Q: The target is the regulatory protein RecX from a Paludibacteraceae bacterium, possibly one domain of it, and the binder is an 85-residue minibinder. How does the starting design sit?
Target: MKKTITYEEALAKSASLCSLSEKCISDIQKKLLSWGINSEDGEKIIGRLLQERYIDENRFAKFFVKDKHRFAKWGKGKIIHSLKEKGISSENIQEAIEQIEEEDYSEQLETLLKAKFKSIKYKNAYDAKAKLIRFGLGRGFEYDAILDAIKKFDIEE
Starting design: SREEIREALEKLINYLEERLDEEDVPLLYQLVDIVMNDDADVFLDLIEDIAEDEDDDDDEDDEDRQLKILERVFYRFKMRQEYRQ

Co-folded model of the target and the binder:
Amino acid sequence: MKKTITYEEALAKSASLCSLSEKCISDIQKKLLSWGINSEDGEKIIGRLLQERYIDENRFAKFFVKDKHRFAKWGKGKIIHSLKEKGISSENIQEAIEQIEEEDYSEQLETLLKAKFKSIKYKNAYDAKAKLIRFGLGRGFEYDAILDAIKKFDIEE
Amino acid sequence: SREEIREALEKLINYLEERLDEEDVPLLYQLVDIVMNDDADVFLDLIEDIAEDEDDDDDEDDEDRQLKILERVFYRFKMRQEYRQ
């Protein structure tokens, strides 16, 4: 059997992970479990990372929102769901979501749907709109925002 | 492997150095130093995490996709450095 790493090695690797990218508590808990670190040592490591500000869940939530919105092109619904799955508090989620400027959010959705429209196959305008709505909802965007975005680039003709 | 990491870092440097604002270039080299000193496994973990987020974009070739992942690695590092310990 492959042996577990030591407490000191796990602490060092955890700090290295946090130094390269923002991590939340649950991210590090999963790594510690995968390395075979027992529950007691895991709690000590997490406590050290929090004390030394390697982990800050308010900071993590703000990073996560910026990263997923900008690069993964997720809507607020998907971002919120994922943060909840990671155990981030409702207060931290709300503060992080408030960073999104409504104009930027709307423009990104419009751009995303225009790009998707170029790749879909459809029978008529109604079918195209239905496919775009499903796509936008699947990425976590709001129904009314999707409808507004579709109107702007005019599928009819 | 360590040679694959060095090659990935060289691609990252070649792609980003002329595209970044002057103030961000030192951060790029800080990332390179960190990865080269001991954290190849941590760097690969970050790449894999980002790769799982990628959308299905059929018009991208493999090199363009790799460069986007590497660019995102740098951006995550930059955002992390905006908070000092």

A: It lays helices 2, 3 and 4 against a mostly helical face of the target. In the middle, the binder's I34, V42 and F77 pack against the target's L20. On one side, the acids D45 and D53 pair with the target's K31 and K68, and D55 pairs with R139. On the other, helix 4 brings R72 and R76 to the target's D67, Y75 to F71, M79 to F63 and K66, and Y83 to R59. R80 pairs with E22, and its side chain hydrogen-bonds to the backbone of C18. All of this, structures and outcomes alike, is computed: the changes in binding are predictions, not measurements.

Q: Would swapping the starting design for the D39E variant improve our hit against the target? D39 is in the loop before helix 3.

A: No, the prediction is a lateral change, so the starting design remains the running best. D39 has no steady target contact; E39 gains a hydrogen bond to the target's S16. The charge is the same and only the length differs, so one extra polar contact at this spot probably adds little.

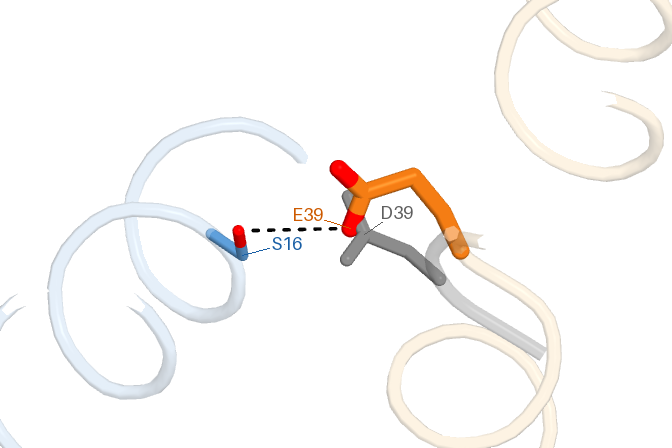
Close-up of D39E on the binder, with the target's S16. Throughout, dashed lines are the polar contacts of just the one model drawn; the description keeps to bonds found in a majority of the models.

Q: True or false: V42A/D55N/Y83R would cost the binder some of its binding to the target. V42 is in helix 3, D55 in the loop after it, and Y83 in helix 4.

A: False; binding is predicted to be retained, though not improved, and the running best stays. A42 still packs on the target's L17 and L20 but loses S16. N55, without a charge, no longer pairs with R139. R83 packs on R59 as Y83 does. The three mutations come together, so small gains and losses among them could be hidden.

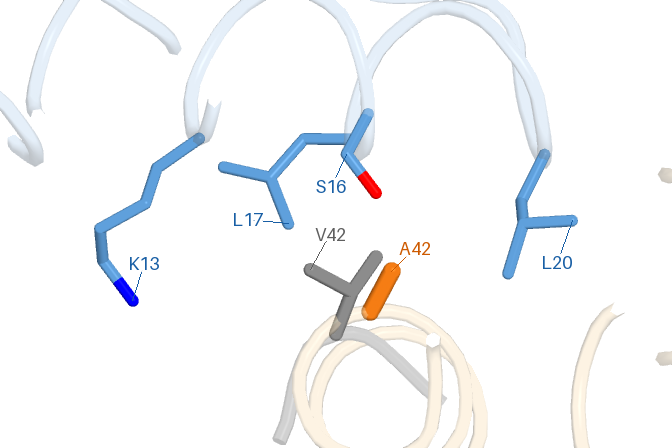
Close-up of V42A on the binder, with the target's K13, S16, L17 and L20.

Q: Determine whether binding rises after D53Y, in helix 3.

A: No, it is predicted to fall, and the running best stays. D53 packs on the target's K68 and forms a salt bridge with it, despite sitting near the acidic D67. With Y53 the model settles on no reliable pose, so the new contacts can't be read. The likely problem is that tyrosine has no negative charge to offer K68.

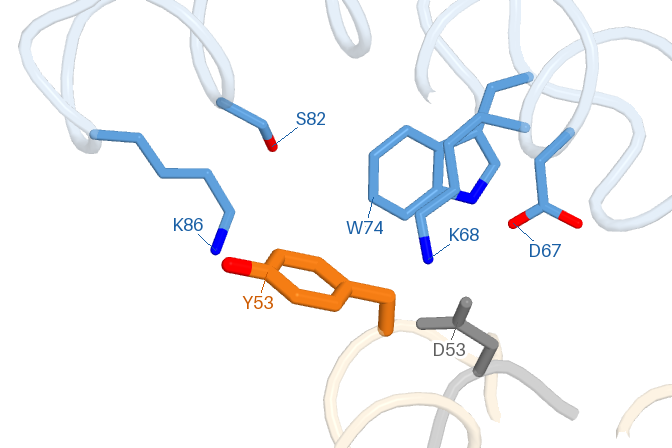
Close-up of D53Y on the binder, with the target's D67, K68, W74, S82 and K86.

Q: Say we engineer L46F into helix 3. Gain, loss, or no real change in binding?

A: A predicted loss, so the design is not carried forward. L46 packs on the target's S21. The model gives no dependable placement for F46, so its contacts are unknown; the larger ring may simply not fit where leucine does.

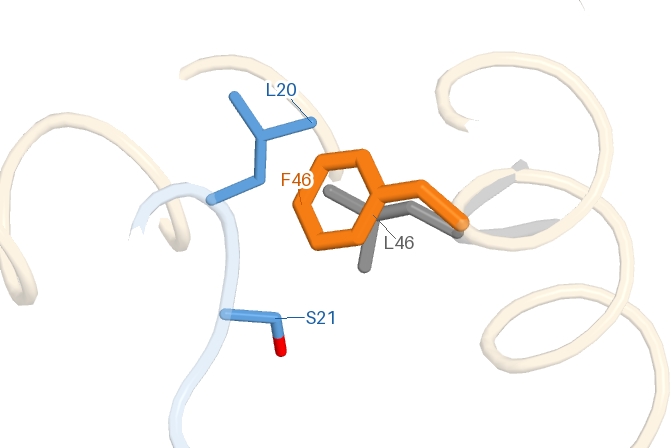
Close-up of L46F on the binder, with the target's L20 and S21.

Q: Would swapping the running best for the M79F variant, in helix 4, improve our hit against the target?

A: No, it's a lateral change by prediction, and the running best stays. M79 packs on the target's F63 and K66. F79 keeps both and adds F71, but elsewhere the side chain of Q81 loses its hydrogen bond to the backbone of S19. That loss may offset the added packing.

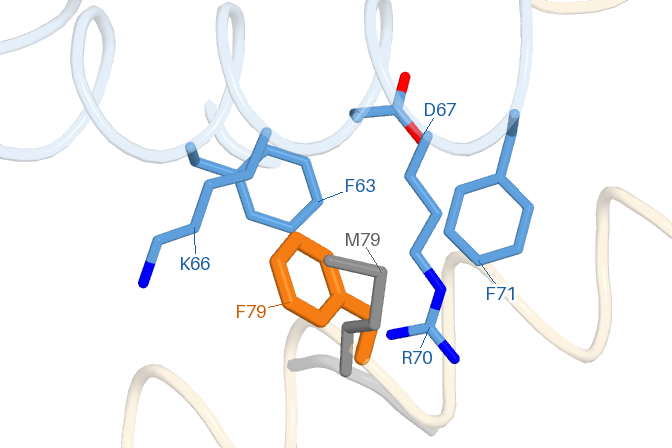
Close-up of M79F with the old binder laid onto the new pose, and the target's F63, K66, D67, R70 and F71.

Q: True or false: I34F, in helix 2, would cost the binder some of its binding to the target.

A: False; it is predicted to gain binding, and I34F becomes the running best. I34 packs only on the target's L20, while F34 reaches S16, S19 and L20. Nearby, D38 gains a hydrogen bond to S16, and L46 now packs on L20. The larger nonpolar side chain probably covers more of this patch.

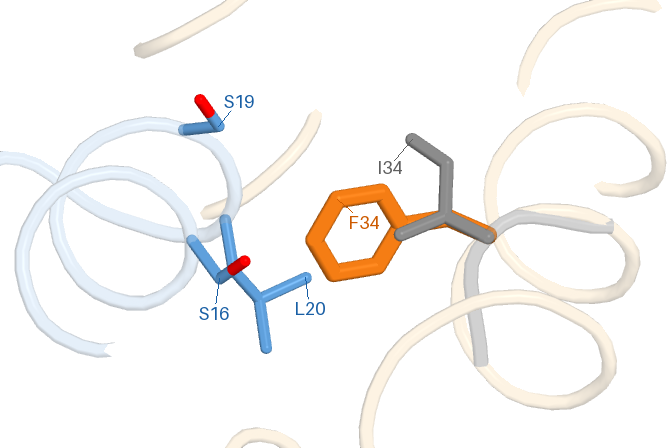
Close-up of I34F on the binder, with the target's S16, S19 and L20.

Q: Determine whether binding rises after R72L, in helix 4.

A: No, it is predicted to fall, and by a large margin; the running best stays. R72 forms a salt bridge with the target's D67 and packs on F71, even with the like-charged K68 close by. L72 yields no trustworthy pose. Leucine is nonpolar and cannot answer the charge of D67, which likely accounts for at least part of the loss.

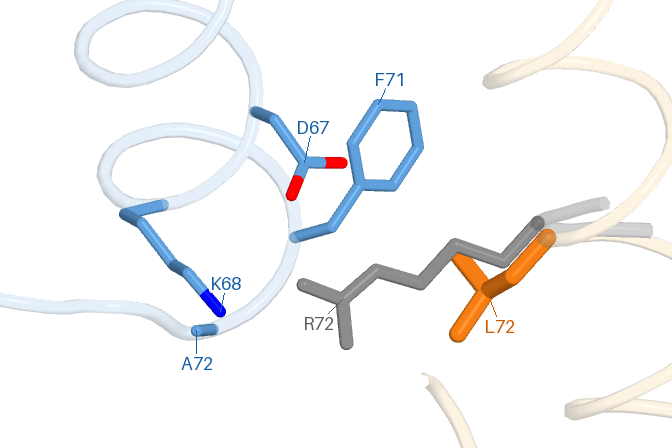
Close-up of R72L, the variant laid onto the earlier design's pose, with the target's D67, K68, F71 and A72.

Q: Say we engineer D49E into helix 3. Gain, loss, or no real change in binding?

A: A predicted gain, and I34F/D49E is the new running best. D49 has no steady contact, whereas E49 forms a salt bridge with the target's K23. D45 gives up its own salt bridge with K23, and R76 gains packing on S21. Glutamate carries the same charge on a longer side chain, which probably helps it meet this lysine.

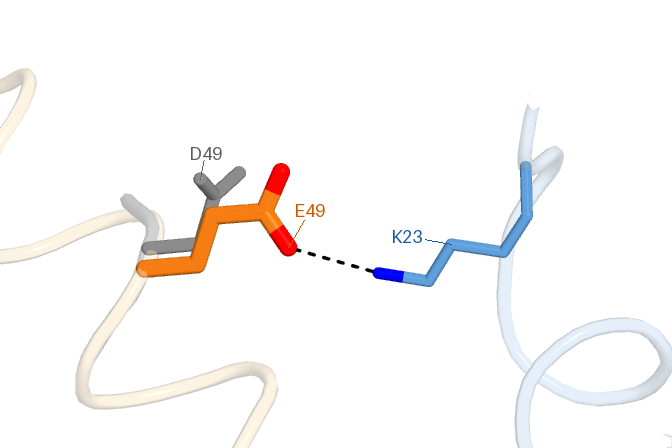
Close-up of D49E on the binder, with the target's K23.

Q: Would swapping the running best for the Y83L variant, in helix 4, improve our hit against the target?

A: No, the predicted change is lateral, and the running best stays. Y83 packs on the target's R59; L83 keeps that and adds F63. Meanwhile R80 loses its packing on S21, and Q81 loses its hydrogen bond to the backbone of S19. The new nonpolar contact may only balance those losses.

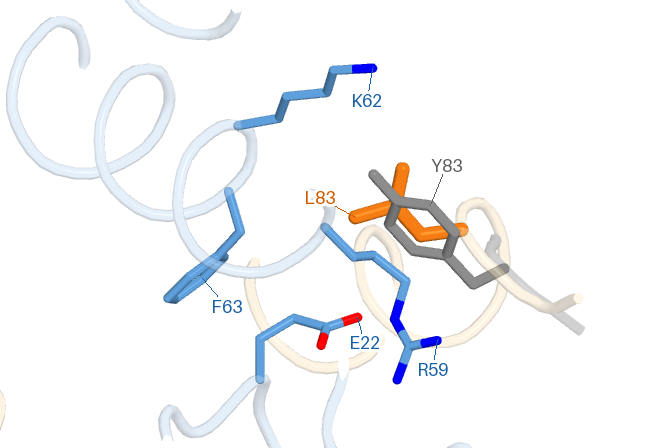
Close-up of Y83L on the binder, with the target's E22, R59, K62 and F63.

Q: True or false: R2K/D55E/R80M would cost the binder some of its binding to the target. R2 is in helix 1, D55 in the loop after helix 3, and R80 in helix 4.

A: True, binding is predicted to be lost, and the running best stays. Residue 2 touches nothing steadily before or after. E55 trades the salt bridge with the target's R139 for one with K78. M80 gains F63 but loses S19 and the hydrogen bond to the backbone of C18. F34 also loses S16, and L46 loses S21. Which mutation is responsible can't be told from this design.

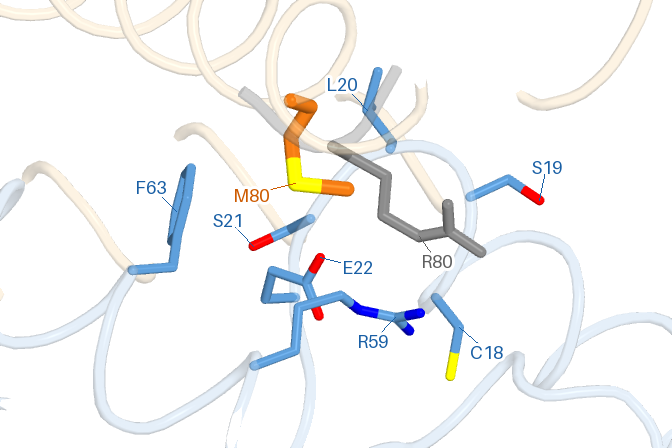
Close-up of R80M on the binder, with the target's C18, S19, L20, S21, E22, R59 and F63.

Q: Determine whether binding rises after E10D, in helix 1.

A: No, it is predicted to stay flat, and the running best stays. Neither E10 nor D10 has a steady target contact, and the charge is unchanged, so little effect is unsurprising. The one shift is at D39, which loses a salt bridge with the target's K13.

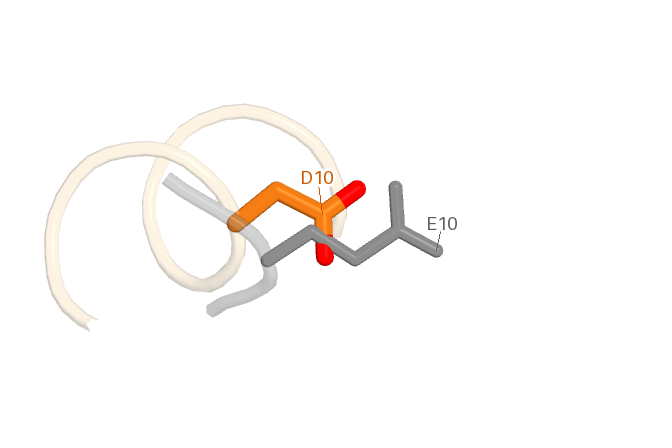
Close-up of E10D on the binder, where no target residue is close enough to be drawn.

Q: Say we engineer D45E/L46I/R72G, the first two in helix 3 and the third in helix 4. Gain, loss, or no real change in binding?

A: A large predicted loss, so the running best stays. Beforehand, D45 pairs with the target's K31, L46 packs on L20 and S21, and R72 pairs with D67 and packs on F71. Afterwards none of the three has a confidently modelled position. Glycine has no side chain to replace arginine's charge, and R72L also does badly, so R72G is a plausible contributor; the shares of D45E and L46I remain unknown.

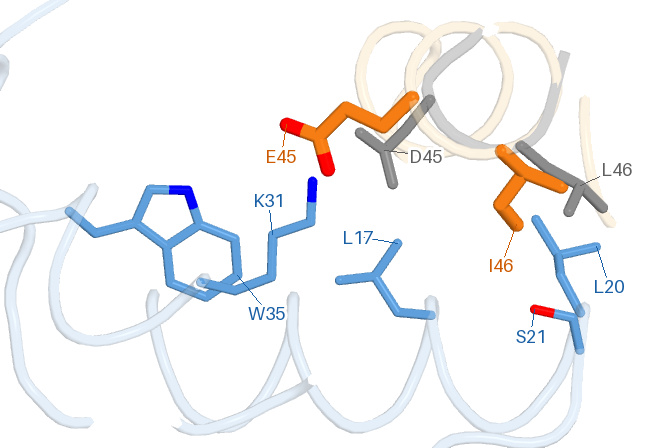
Close-up of D45E and L46I on the binder, with the target's L17, L20, S21, K31 and W35.

Q: Would swapping the running best for the M79L/R80M/Y83L variant improve our hit against the target? All three sit in helix 4.

A: Yes, a predicted improvement, and I34F/D49E/M79L/R80M/Y83L becomes the running best. L79 keeps the target's F63 and K66 and adds D67. M80 gives up the hydrogen bond to the backbone of C18 but keeps its packing and adds F63. L83 moves from R59 to F63. All three side chains now meet F63, so a shared nonpolar cluster may be what helps. Y83L alone is flat, and the set doesn't show how much M79L or R80M brings.

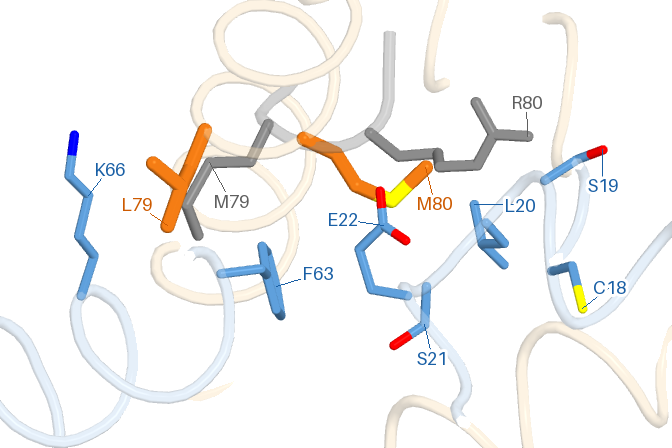
Close-up of M79L and R80M on the binder, with the target's C18, S19, L20, S21, E22, F63 and K66.

Q: True or false: L46F, now tried on this newer background, would cost the binder some of its binding to the target.

A: True, and the predicted loss is large; the running best stays. L46 packs on the target's L20, and F46 packs on both L20 and S21. D39 gains a salt bridge with K13, while R76 loses its hydrogen bond to S21. These contacts don't explain so large a drop.

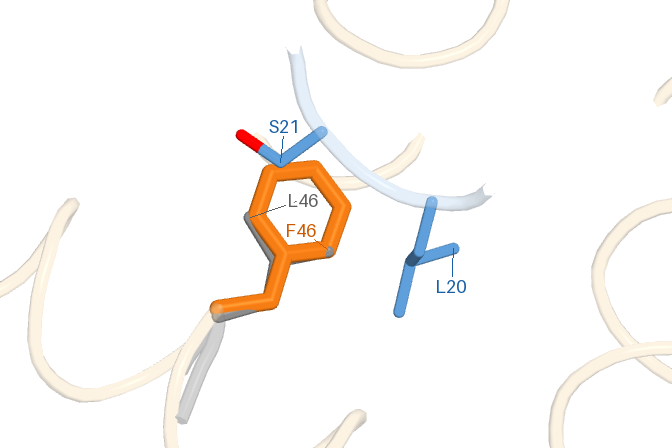
Close-up of L46F on the binder, with the target's L20 and S21.

Q: Determine whether binding rises after M80F, in helix 4.

A: No, it is predicted to fall, and the running best stays. F80 packs on the same target residues as M80: S19, L20, S21, E22 and F63. The changes lie around it: V35 loses L20, and R84 loses its hydrogen bond to the backbone of C18, though D53 gains W74, R72 gains A72 and L83 gains K66. The stiffer aromatic ring may disturb its neighbors.

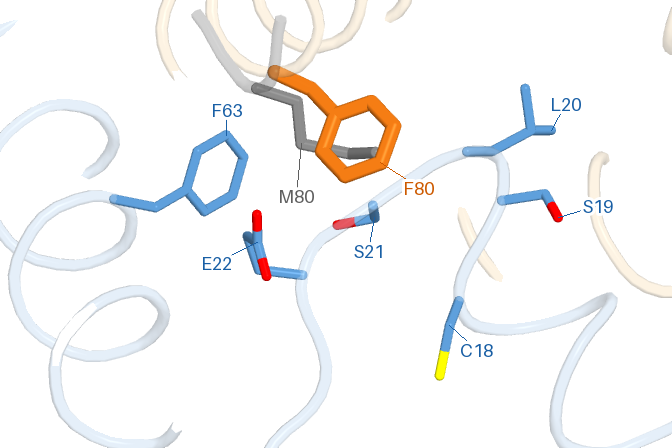
Close-up of M80F on the binder, with the target's C18, S19, L20, S21, E22 and F63.

Q: Which design ends up the overall best?

A: I34F/D49E/M79L/R80M/Y83L, which is predicted to bind far better than the starting design, through a confidently modelled interface.
Final design: SREEIREALEKLINYLEERLDEEDVPLLYQLVDFVMNDDADVFLDLIEEIAEDEDDDDDEDDEDRQLKILERVFYRFKLMQELRQ

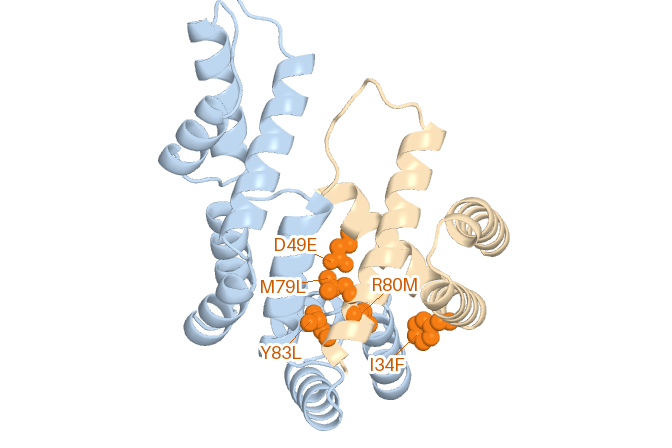
The whole final complex, target pale blue and binder pale orange, with the side chains that differ from the start as orange spheres.

Q: So what does this target want from a binder?

A: The predictions favor nonpolar side chains around the target's L20, with phenylalanine at 34 and leucine at 46. Phenylalanine at 46 does poorly on both backgrounds tried, so bigger is not always better. Helix 3 should present acids to the target's lysines: E49 for K23, D45 for K23 and K31, and D53 for K68. D53Y supports keeping that last charge, while D45 is only tested alongside other mutations.

In helix 4, keep R72, which pairs with D67 and packs on F71; both replacements tried come with large predicted losses. Near F63, leucine at 79, methionine at 80 and leucine at 83 work as a set, but their separate shares are unresolved, and phenylalanine at 80 is disfavored. Some positions look forgiving: D39E and E10D change little, and losing the D55 contact with R139 is tolerated within one combination. Above all, avoid giving up a charge that faces an opposite charge on the target, and don't count contacts alone, since L46F and M80F keep their packing and still fall behind.